The target was a chloroplastic-like TIC 32 short-chain dehydrogenase from flowering plants (Mesangiospermae), possibly a single domain of it.

Target sequence: MWWPFSRKEKEGSGFSSSSTAEEVTEGIDGTALTAIVTGASSGIGAETTRVLAMRGVHVIMGVKNMNAAKNIKETILKGIPSAKVDAMELDLSSMTSVRKFASEFISSSLPLNILINNAGIFGTPFMLSEDNIELQFATNHIGHFLLTNLLLDTMKKTTHESKKQGRIVNVSSQGHQFTYREGILFDKLNDQSSYQAFRAYGQSKLANILHANELARRLKEDGVDITANSLHPGAIATNIHRYNSVLTGLPGVVKKLLSYVVKNVQQGAATTCYVALHPQVRGISGEYFADSNIAKANSQGRDIDLAEKLWDFSMNLTK

The site combined helices and loops bearing aromatic, aliphatic and basic side chains. Against it lay a three-helix minibinder of 63 residues.

Starting binder: SMTFEDVKAIVRKLAEEDGEKAKAYKQFLKDAEELREEEAKTPEAQKILIDFFVDQLISLMNQ

Predicted complex (target, then binder):
């Protein structure tokens, strides 16, 4: 006896790696929604902000460089005069800055429908934050963990009053696969002798996935209409042609790099905007996305016990 | 397609030509070689790792 193994094809969203943020949000009305986007002063964060604002979302940019954010806001307003975009200072490596940001946002009495934890740093030498936490983990994970916790009550109130599902979106990376063998170095987080910059980045990006998964489980258990998902945006190539003159001694290798399948910024923001706003993602929580579709993290990113342990560890660090 | 030797050649050239980022490119090369030695044990792992290195290299170039 053989039952036909019918693995239901994951129905594609209708989008691909070449889809842009504008394409994946076409026709969606984001009027009356408020979003926070961290790391919004450049790259994917800036394009995410622009497209959400194009769809009528009020976007608060959480940025370390306020002058860069002002320039982004001005550029957006020139193209979309009706856009609602504001900036607030946020240094995710500093829990003091995160608490100040959250306090000021709450005091503004703005609603919060969408939280996009997009900011990140890569490849620093071994360094500790002002809070004595290894800098990539502090910035990429702990800062966002604290920010999310501080804003969660505002998001719960907003979803209850507006009857619109809240969405928390953690931007991770394919690099999460290259974390330490242990996944997270709980006992050796700040141990310089164990530090490898690429693995510490991978650790922080694995933490982005685990955080979203554990948060999704807790919100579901509590009956809260807020989803939490993670994603990777792919490899983003901007301004790469300006290096042609620098790389003139390597014409064969330059051709390989230029023909390499990478995204532009508009394509790089697509998955974030899809998860943040698209009706197809309504009710989907605890998932990992790529190319505007559900994807699969590595086995550590799907480890329920690791996610719970990370949550408790992060709660202790953010007391 | 892209190989580890291709990535290394690009990084070395950038380290020579971009004085402001020379230290960052040299550190990138050192860290990438360490990770490759530990992780690139199968053809599948090599491909994933090259994709990761290209992604991070492009990010560094655009800073």
């Amino acid at each position: 006896m053989w039952w036909p193994f019918s693995r239901k094809e994951k129905e594609g969203s209708g989008f691909s790696s070449s889809s842009t943020a504008e394409e994946v949000t076409e026709g969606i009305d984001g009027t009356a929604l408020t979003a926070i986007v961290t790391g919004a002063s450049s790259g994917i964060g800036a394009e995410t902000t622009r497209v959400l604002a194009m769809r009528g979302v009020h976007v608060i940019m959480g940025v370390k460089n306020m002058n860069a954010a002002k320039n982004i806001k001005e550029t957006i307003l020139k193209g979309i005069p009706s856009a609602k975009v504001d900036a607030m200072e946020l240094d995710l490596s500093s829990m003091t800055s995160v608490r100040k940001f959250a306090s000021e946002f709450i005091s503004s009495s703005l609603p919060l429908n969408i939280l996009i934890n997009n900011a990140g740093i890569f490849g620093t030498p071994f360094m500790l934050s002002e809070d004595n936490i290894e800098l990539q983990f502090a910035t990429n994970h702990i800062g966002h963990f604290l920010l999310t916790n501080l804003l969660l009550d505002t998001m719960k109130k907003t979803t209850h009053e507006s009857k619109k599902q809240g969405r928390i979106v953690n931007v991770s990376s394919q690099g999460h696969q290259f974390t330490y063998r242990e996944g997270i170095l709980f006992d050796k987080l700040n141990d310089q002798s164990s530090y490898q910059a690429f693995r510490a980045y991978g650790q922080s990006k694995l933490a982005n996935i685990l955080h979203a998964n554990e948060l999704a489980r807790r919100l579901k258990e509590d009956g809260v209409d807020i989803t939490a998902n993670s994603l990777h945006p792919g490899a983003i190539a901007t301004n790469i042609h300006r290096y042609n003159s620098v790389l003139t001694g390597l014409p064969g290798v330059v051709k390989k790099l230029l023909s390499y399948v990478v995204k532009n910024v508009q394509q790089g923001a697509a998955t974030t905007c899809y998860v943040a706003l698209h009706p197809q993602v309504r009710g989907i929580s605890g998932e990992y996305f790529a190319d505007s579709n559900i994807a699969k993290a590595n086995s550590q990113g799907r480890d329920i016990d690791l996610a719970e342990k990370l949550w408790d560890f992060s709660m202790n660090l953010t007391k | 397609s892209m190989t580890f030797e291709d990535v290394k050649a690009i990084v070395r050239k950038l380290a020579e030509e971009d004085g402001e980022k020379a230290k960052a490119y040299k550190q990138f090369l050192k860290d990438a070689e360490e990770l490759r030695e530990e992780e690139a044990k199968t053809p599948e792992a090599q491909k994933i790792l090259i994709d990761f290195f290209v992604d991070q290299l492009i990010s560094l170039m655009n800073q």

All structures and changes in binding described here were computed, not measured. Each candidate was made from, and compared with, the working design, meaning the best so far. Below, residues numbered up to 63 belong to the binder, and those above 100 to the target.

## Candidate 1: Asp51Asn

Asp51, in helix 3, lay against target Tyr260 and hydrogen-bonded to it. With asparagine there, predicted binding was essentially unchanged, and the starting design stayed. The amide kept both interactions, suggesting that they needed no negative charge.

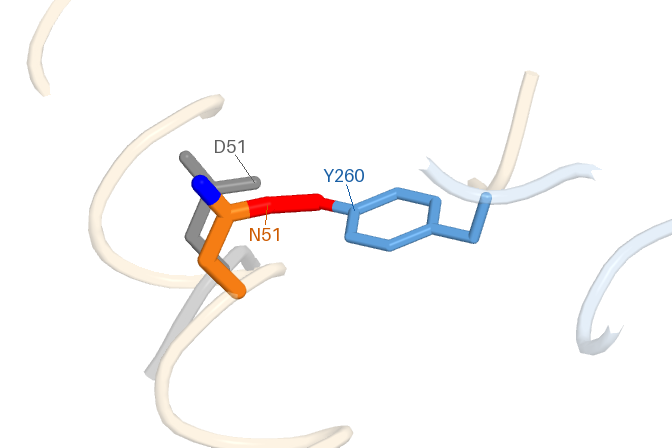
Asp51Asn beside target Tyr260, with the old side chain gray, the new one orange and the target blue. These views use one predicted model apiece and draw its polar contacts as dashes; the text counts only contacts that most of the models share.

## Candidate 2: Asp6Glu/Phe53His

Asp6 in helix 1 touched target Val253 and formed a salt bridge with Lys256, while Phe53 in helix 3 met Phe198. Predicted binding was weaker. Glu6 kept the bridge but left Val253, and His53 still reached Phe198. A polar imidazole may suit that ring less well, though either replacement could have been responsible.

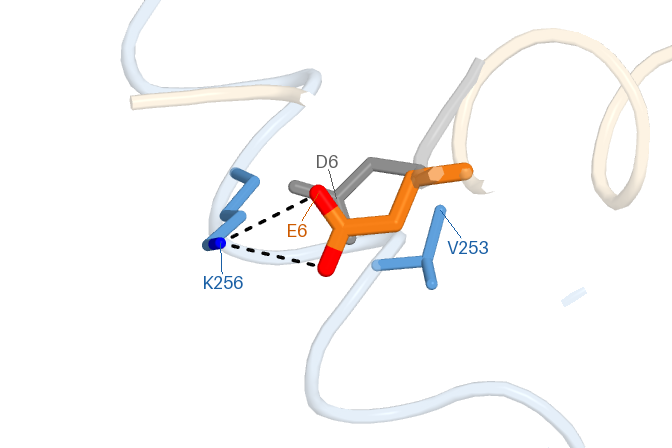
Asp6Glu with target Val253 and Lys256.

## Candidate 3: Asp55Phe

Asp55, in helix 3, rested against target Ala235. Phenylalanine made a poorer predicted binder. It added Tyr260 and Val262 as partners, but Glu39 lost Phe178 and Phe52 lost Tyr201. The bulky ring probably made its contacts at the expense of neighbouring packing.

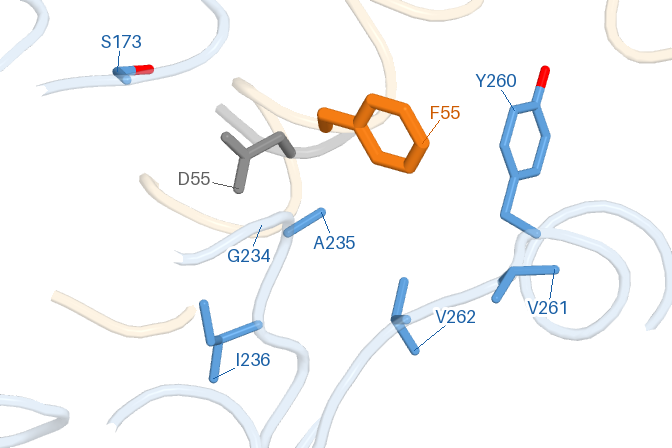
Asp55Phe among target residues including Ala235, Tyr260 and Val262.

## Candidate 4: Asp31Asn

In helix 2, Asp31 touched target Phe198, and its backbone hydrogen-bonded to Gln196. The replacement left predicted binding about the same and was not kept. Asn31 lost that bond and Ala32 left Phe198, while Phe52 gained Phe122, perhaps in compensation.

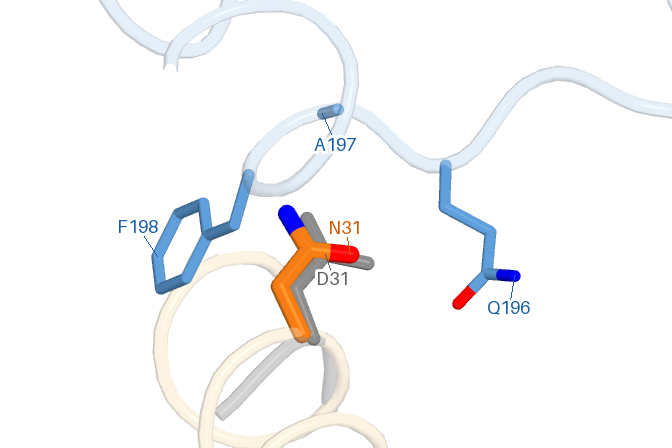
Asp31Asn with target Gln196, Ala197 and Phe198.

## Candidate 5: Ala9Ile/Asp31Leu

Ala9 in helix 1 contacted target Leu250, and Asp31 met Gln196 and Phe198. This pair was expected to reduce affinity. Ile9 touched Val253 instead of Leu250, and Leu31 kept only Phe198. Asn31 had lost the same hydrogen bond without penalty, so added bulk at position 9 or lost polarity at 31 seemed likelier causes.

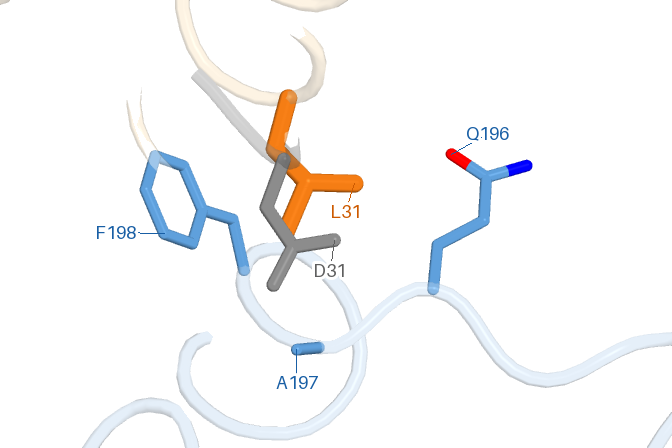
Asp31Leu with target Gln196, Ala197 and Phe198.

## Candidate 6: Leu35Ile/Leu49His

Leu35 in helix 2 nestled among target Phe178, Phe198 and Arg199, and Leu49 in helix 3 also met Phe178. Predicted binding was greatly reduced. Ile35 retained only Phe198, while His49 stayed beside Phe178. Earlier branching in one side chain and polarity in the other plausibly eroded the hydrophobic cover over Phe178.

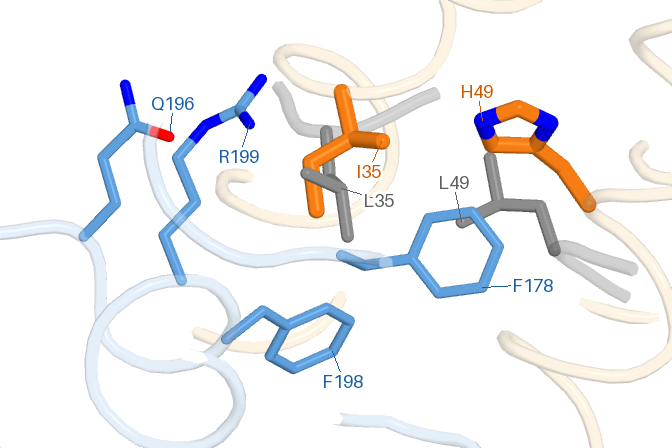
Leu35Ile/Leu49His with target Phe178, Gln196, Phe198 and Arg199.

## Candidate 7: Asp51Pro

Proline replaced Asp51, the hydrogen-bonding partner of target Tyr260. Predicted binding hardly moved, so the starting design remained the working design. Pro51 touched the tyrosine without that bond, and a new one from the backbone of Met2 to Tyr260 may have offset the loss.

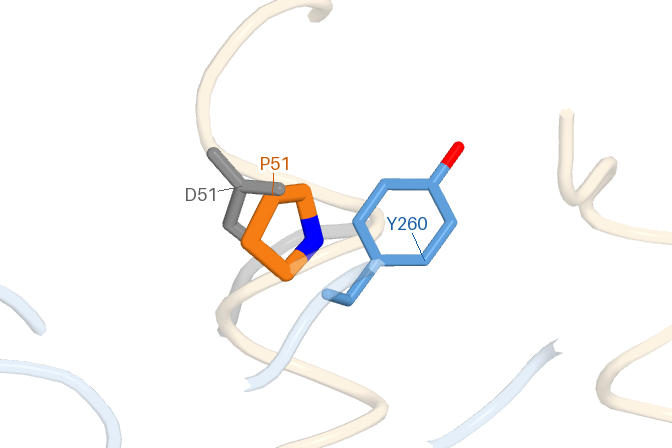
Asp51Pro beside target Tyr260.

## Candidate 8: Ala45Arg/Ser59Glu

Neither Ala45 nor Ser59, both in helix 3, had a lasting contact with the target. Predicted binding improved, and this became the working design. Arg45 lay against Phe178, Glu59 grazed Phe122 and Tyr201, and Gln56 gained Phe198. Longer side chains probably extended the interface, and arginine is well suited to aromatic faces, but neither replacement was tested alone.

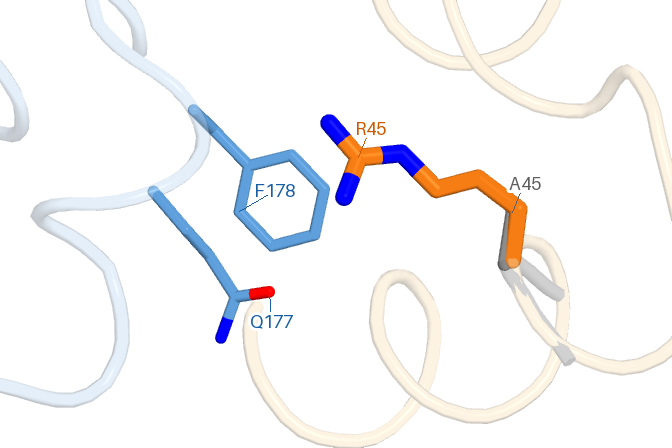
Ala45Arg with target Gln177 and Phe178.

## Candidate 9: Glu39Tyr/Gln56Ile

Glu39 in helix 2 touched target Phe178 and paired with Arg199; Gln56 in helix 3 lay among Phe122, Phe198 and Tyr201. The result was a poorer predicted binder. Ile56 kept its neighbours, but Tyr39 could not form the salt bridge, and Arg45 lost Phe178. The missing charge pair was a plausible cause.

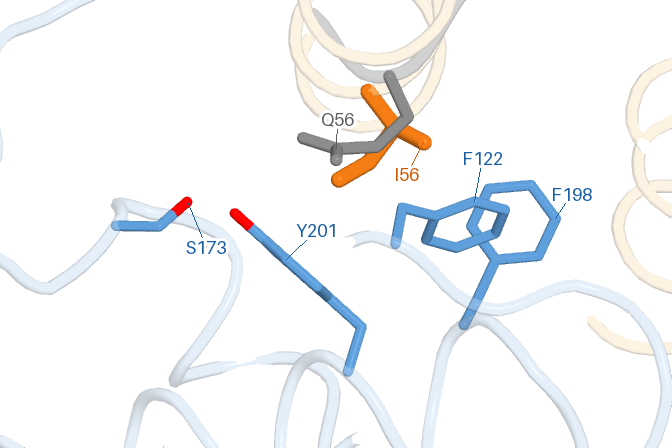
Gln56Ile with target Phe122, Ser173, Phe198 and Tyr201.

## Candidate 10: Asp51Met/Phe52Ile

Asp51 adjoined target Tyr260, while its neighbour Phe52 sat among Gly175, Phe178, Phe198 and Tyr201. Predicted binding weakened. Met51 still touched Tyr260, but Ile52 reached only Phe178, and the salt bridge from Glu38 to Arg199 disappeared. Isoleucine probably could not fill the aromatic pocket, although methionine may have contributed.

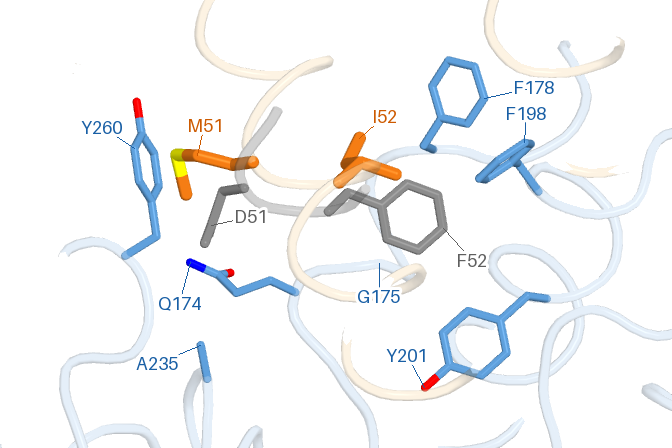
Asp51Met/Phe52Ile among target residues including Phe178, Phe198, Tyr201 and Tyr260.

## Candidate 11: Asp31Asn/Glu39Asp

Asp31 contacted target Phe198, and Glu39 engaged Phe178 and Arg199. Replacing both was expected to reduce affinity sharply. Asn31 kept Phe198, and Asp39 kept the salt bridge but lost Phe178; Gln56 also left Phe198 and Tyr201. Since Asp31Asn had been neutral in the starting design, suspicion fell on the shorter acid at position 39.

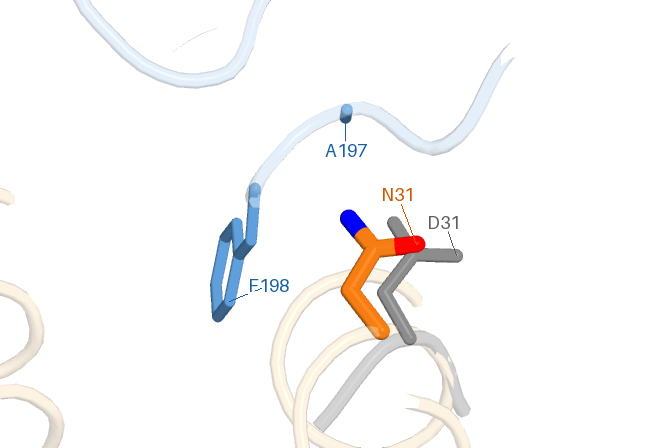
Asp31Asn with target Ala197 and Phe198.

## Candidate 12: Ala32Ser

Ala32, in helix 2, sat against target Phe198. Predicted binding was about the same with serine, which was not carried forward. Ser32 only brushed the ring, while Asp55 gained a hydrogen bond to the backbone of Ile236. Scattered gains and losses apparently balanced.

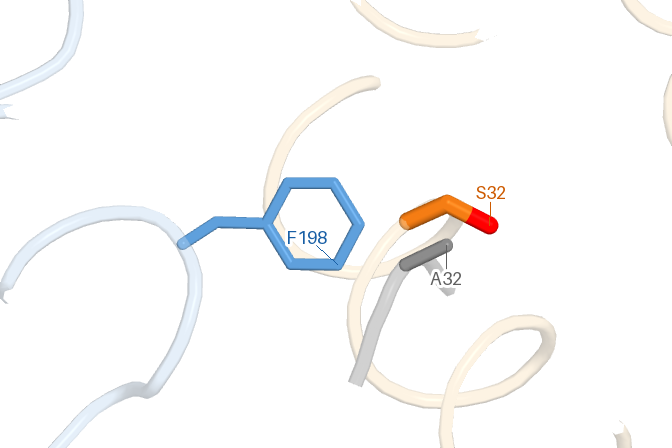
Ala32Ser beside target Phe198.

## Candidate 13: Asp51Asn

In the working design, Asp51 touched target Tyr260 and bonded to it through the binder's backbone. This time asparagine gave stronger predicted binding and was kept. Its side chain now supplied the hydrogen bond, with no contacts changing elsewhere. The contacts did not clearly explain why the same replacement had been neutral before Arg45 and Glu59 arrived.

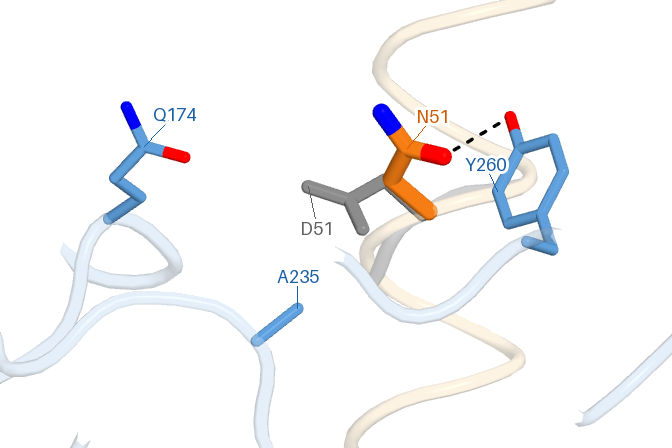
Asp51Asn with target Gln174, Ala235 and Tyr260.

## Candidate 14: Phe53Arg/Ile58Val

In helix 3, Phe53 met target Phe198 and Ile58 met Ile240. Predicted binding was far weaker. Arg53 found no stable partner, Val58 touched Ile236 instead, and Phe28 lost Phe122. Giving up an aromatic contact while shortening an aliphatic side chain likely loosened the hydrophobic interface.

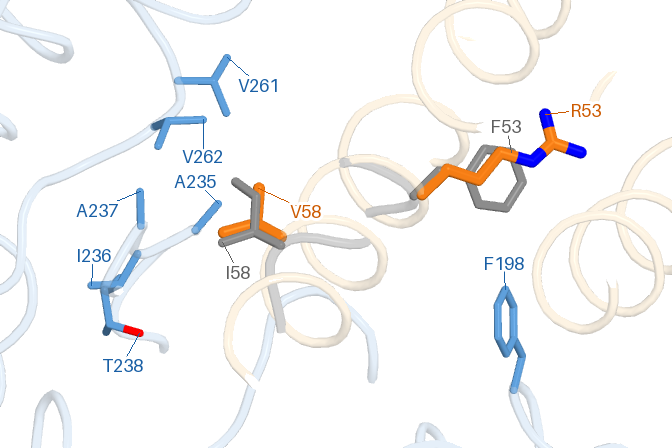
Phe53Arg/Ile58Val among target residues including Phe198 and Ile236.

## Candidate 15: Met2Ile/Ile10Trp

Met2, in the opening loop, touched target Lys256, Leu257 and Tyr260, and Ile10 in helix 1 touched Val253. The pair was expected to enhance affinity and joined the working design. Ile2 kept the same partners, while Trp10 traded Val253 for Leu247 and Leu257. The broad indole may have covered this aliphatic patch better, though its effect was not isolated.

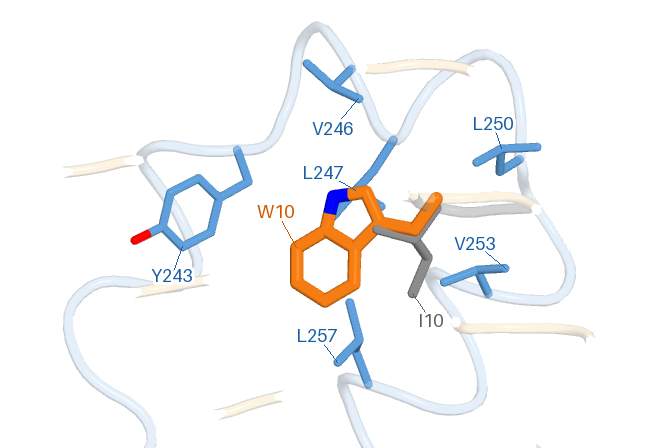
Ile10Trp among target residues including Leu247, Val253 and Leu257.

## Candidate 16: Ile2Met/Glu39Asp

Ile2 lay against target Lys256, Leu257 and Tyr260, and Glu39 engaged Phe178 and Arg199. This was a much poorer predicted binder. Met2 exchanged Tyr260 for Val253, Asp39 kept both partners, and Asp31 lost Gln196. These contacts hardly explained so large a drop, but Glu39Asp had now accompanied one twice, hinting that side-chain length mattered.

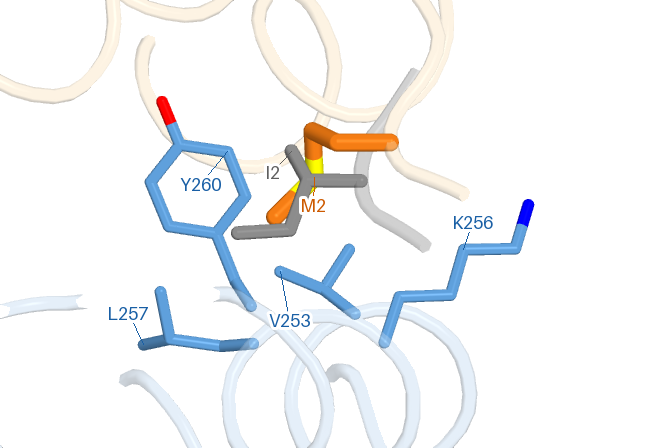
Ile2Met with target Val253, Lys256, Leu257 and Tyr260.

## The resulting design

Candidate 15 was the best overall, carrying Met2Ile/Ile10Trp/Ala45Arg/Asp51Asn/Ser59Glu. Its predicted binding was far stronger than that of the starting design, and its interface was modelled with confidence.

Final binder: SITFEDVKAWVRKLAEEDGEKAKAYKQFLKDAEELREEEAKTPERQKILINFFVDQLIELMNQ

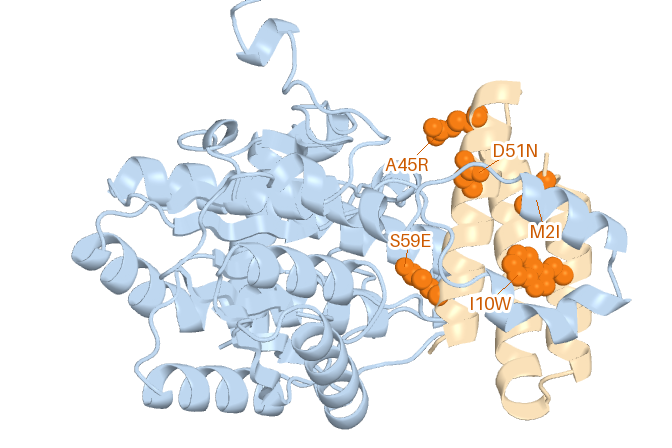
The final complex, with the target pale blue, the binder pale orange and the replaced side chains as orange spheres.

## What the predictions favored

The predictions favored hydrophobic cover over target Phe122, Phe178, Phe198 and Tyr201, including phenylalanines at binder positions 52 and 53 and leucines at 35 and 49. Around this core they favored long polar side chains: Glu39 pairing with Arg199, and Arg45 together with Glu59 reaching Phe178 and Phe122. Ile2 with Trp10 suited the stretch from Leu247 to Tyr260. Position 51 was tolerant, with asparagine preferred once Arg45 and Glu59 were present.

The changes to avoid were those that accompanied weaker predicted binding: polar or charged residues at 49 and 53, isoleucine at 35 or 52, aspartate or tyrosine at 39, and phenylalanine at 55. Only the last was tested alone, so the others remained inferences from paired replacements.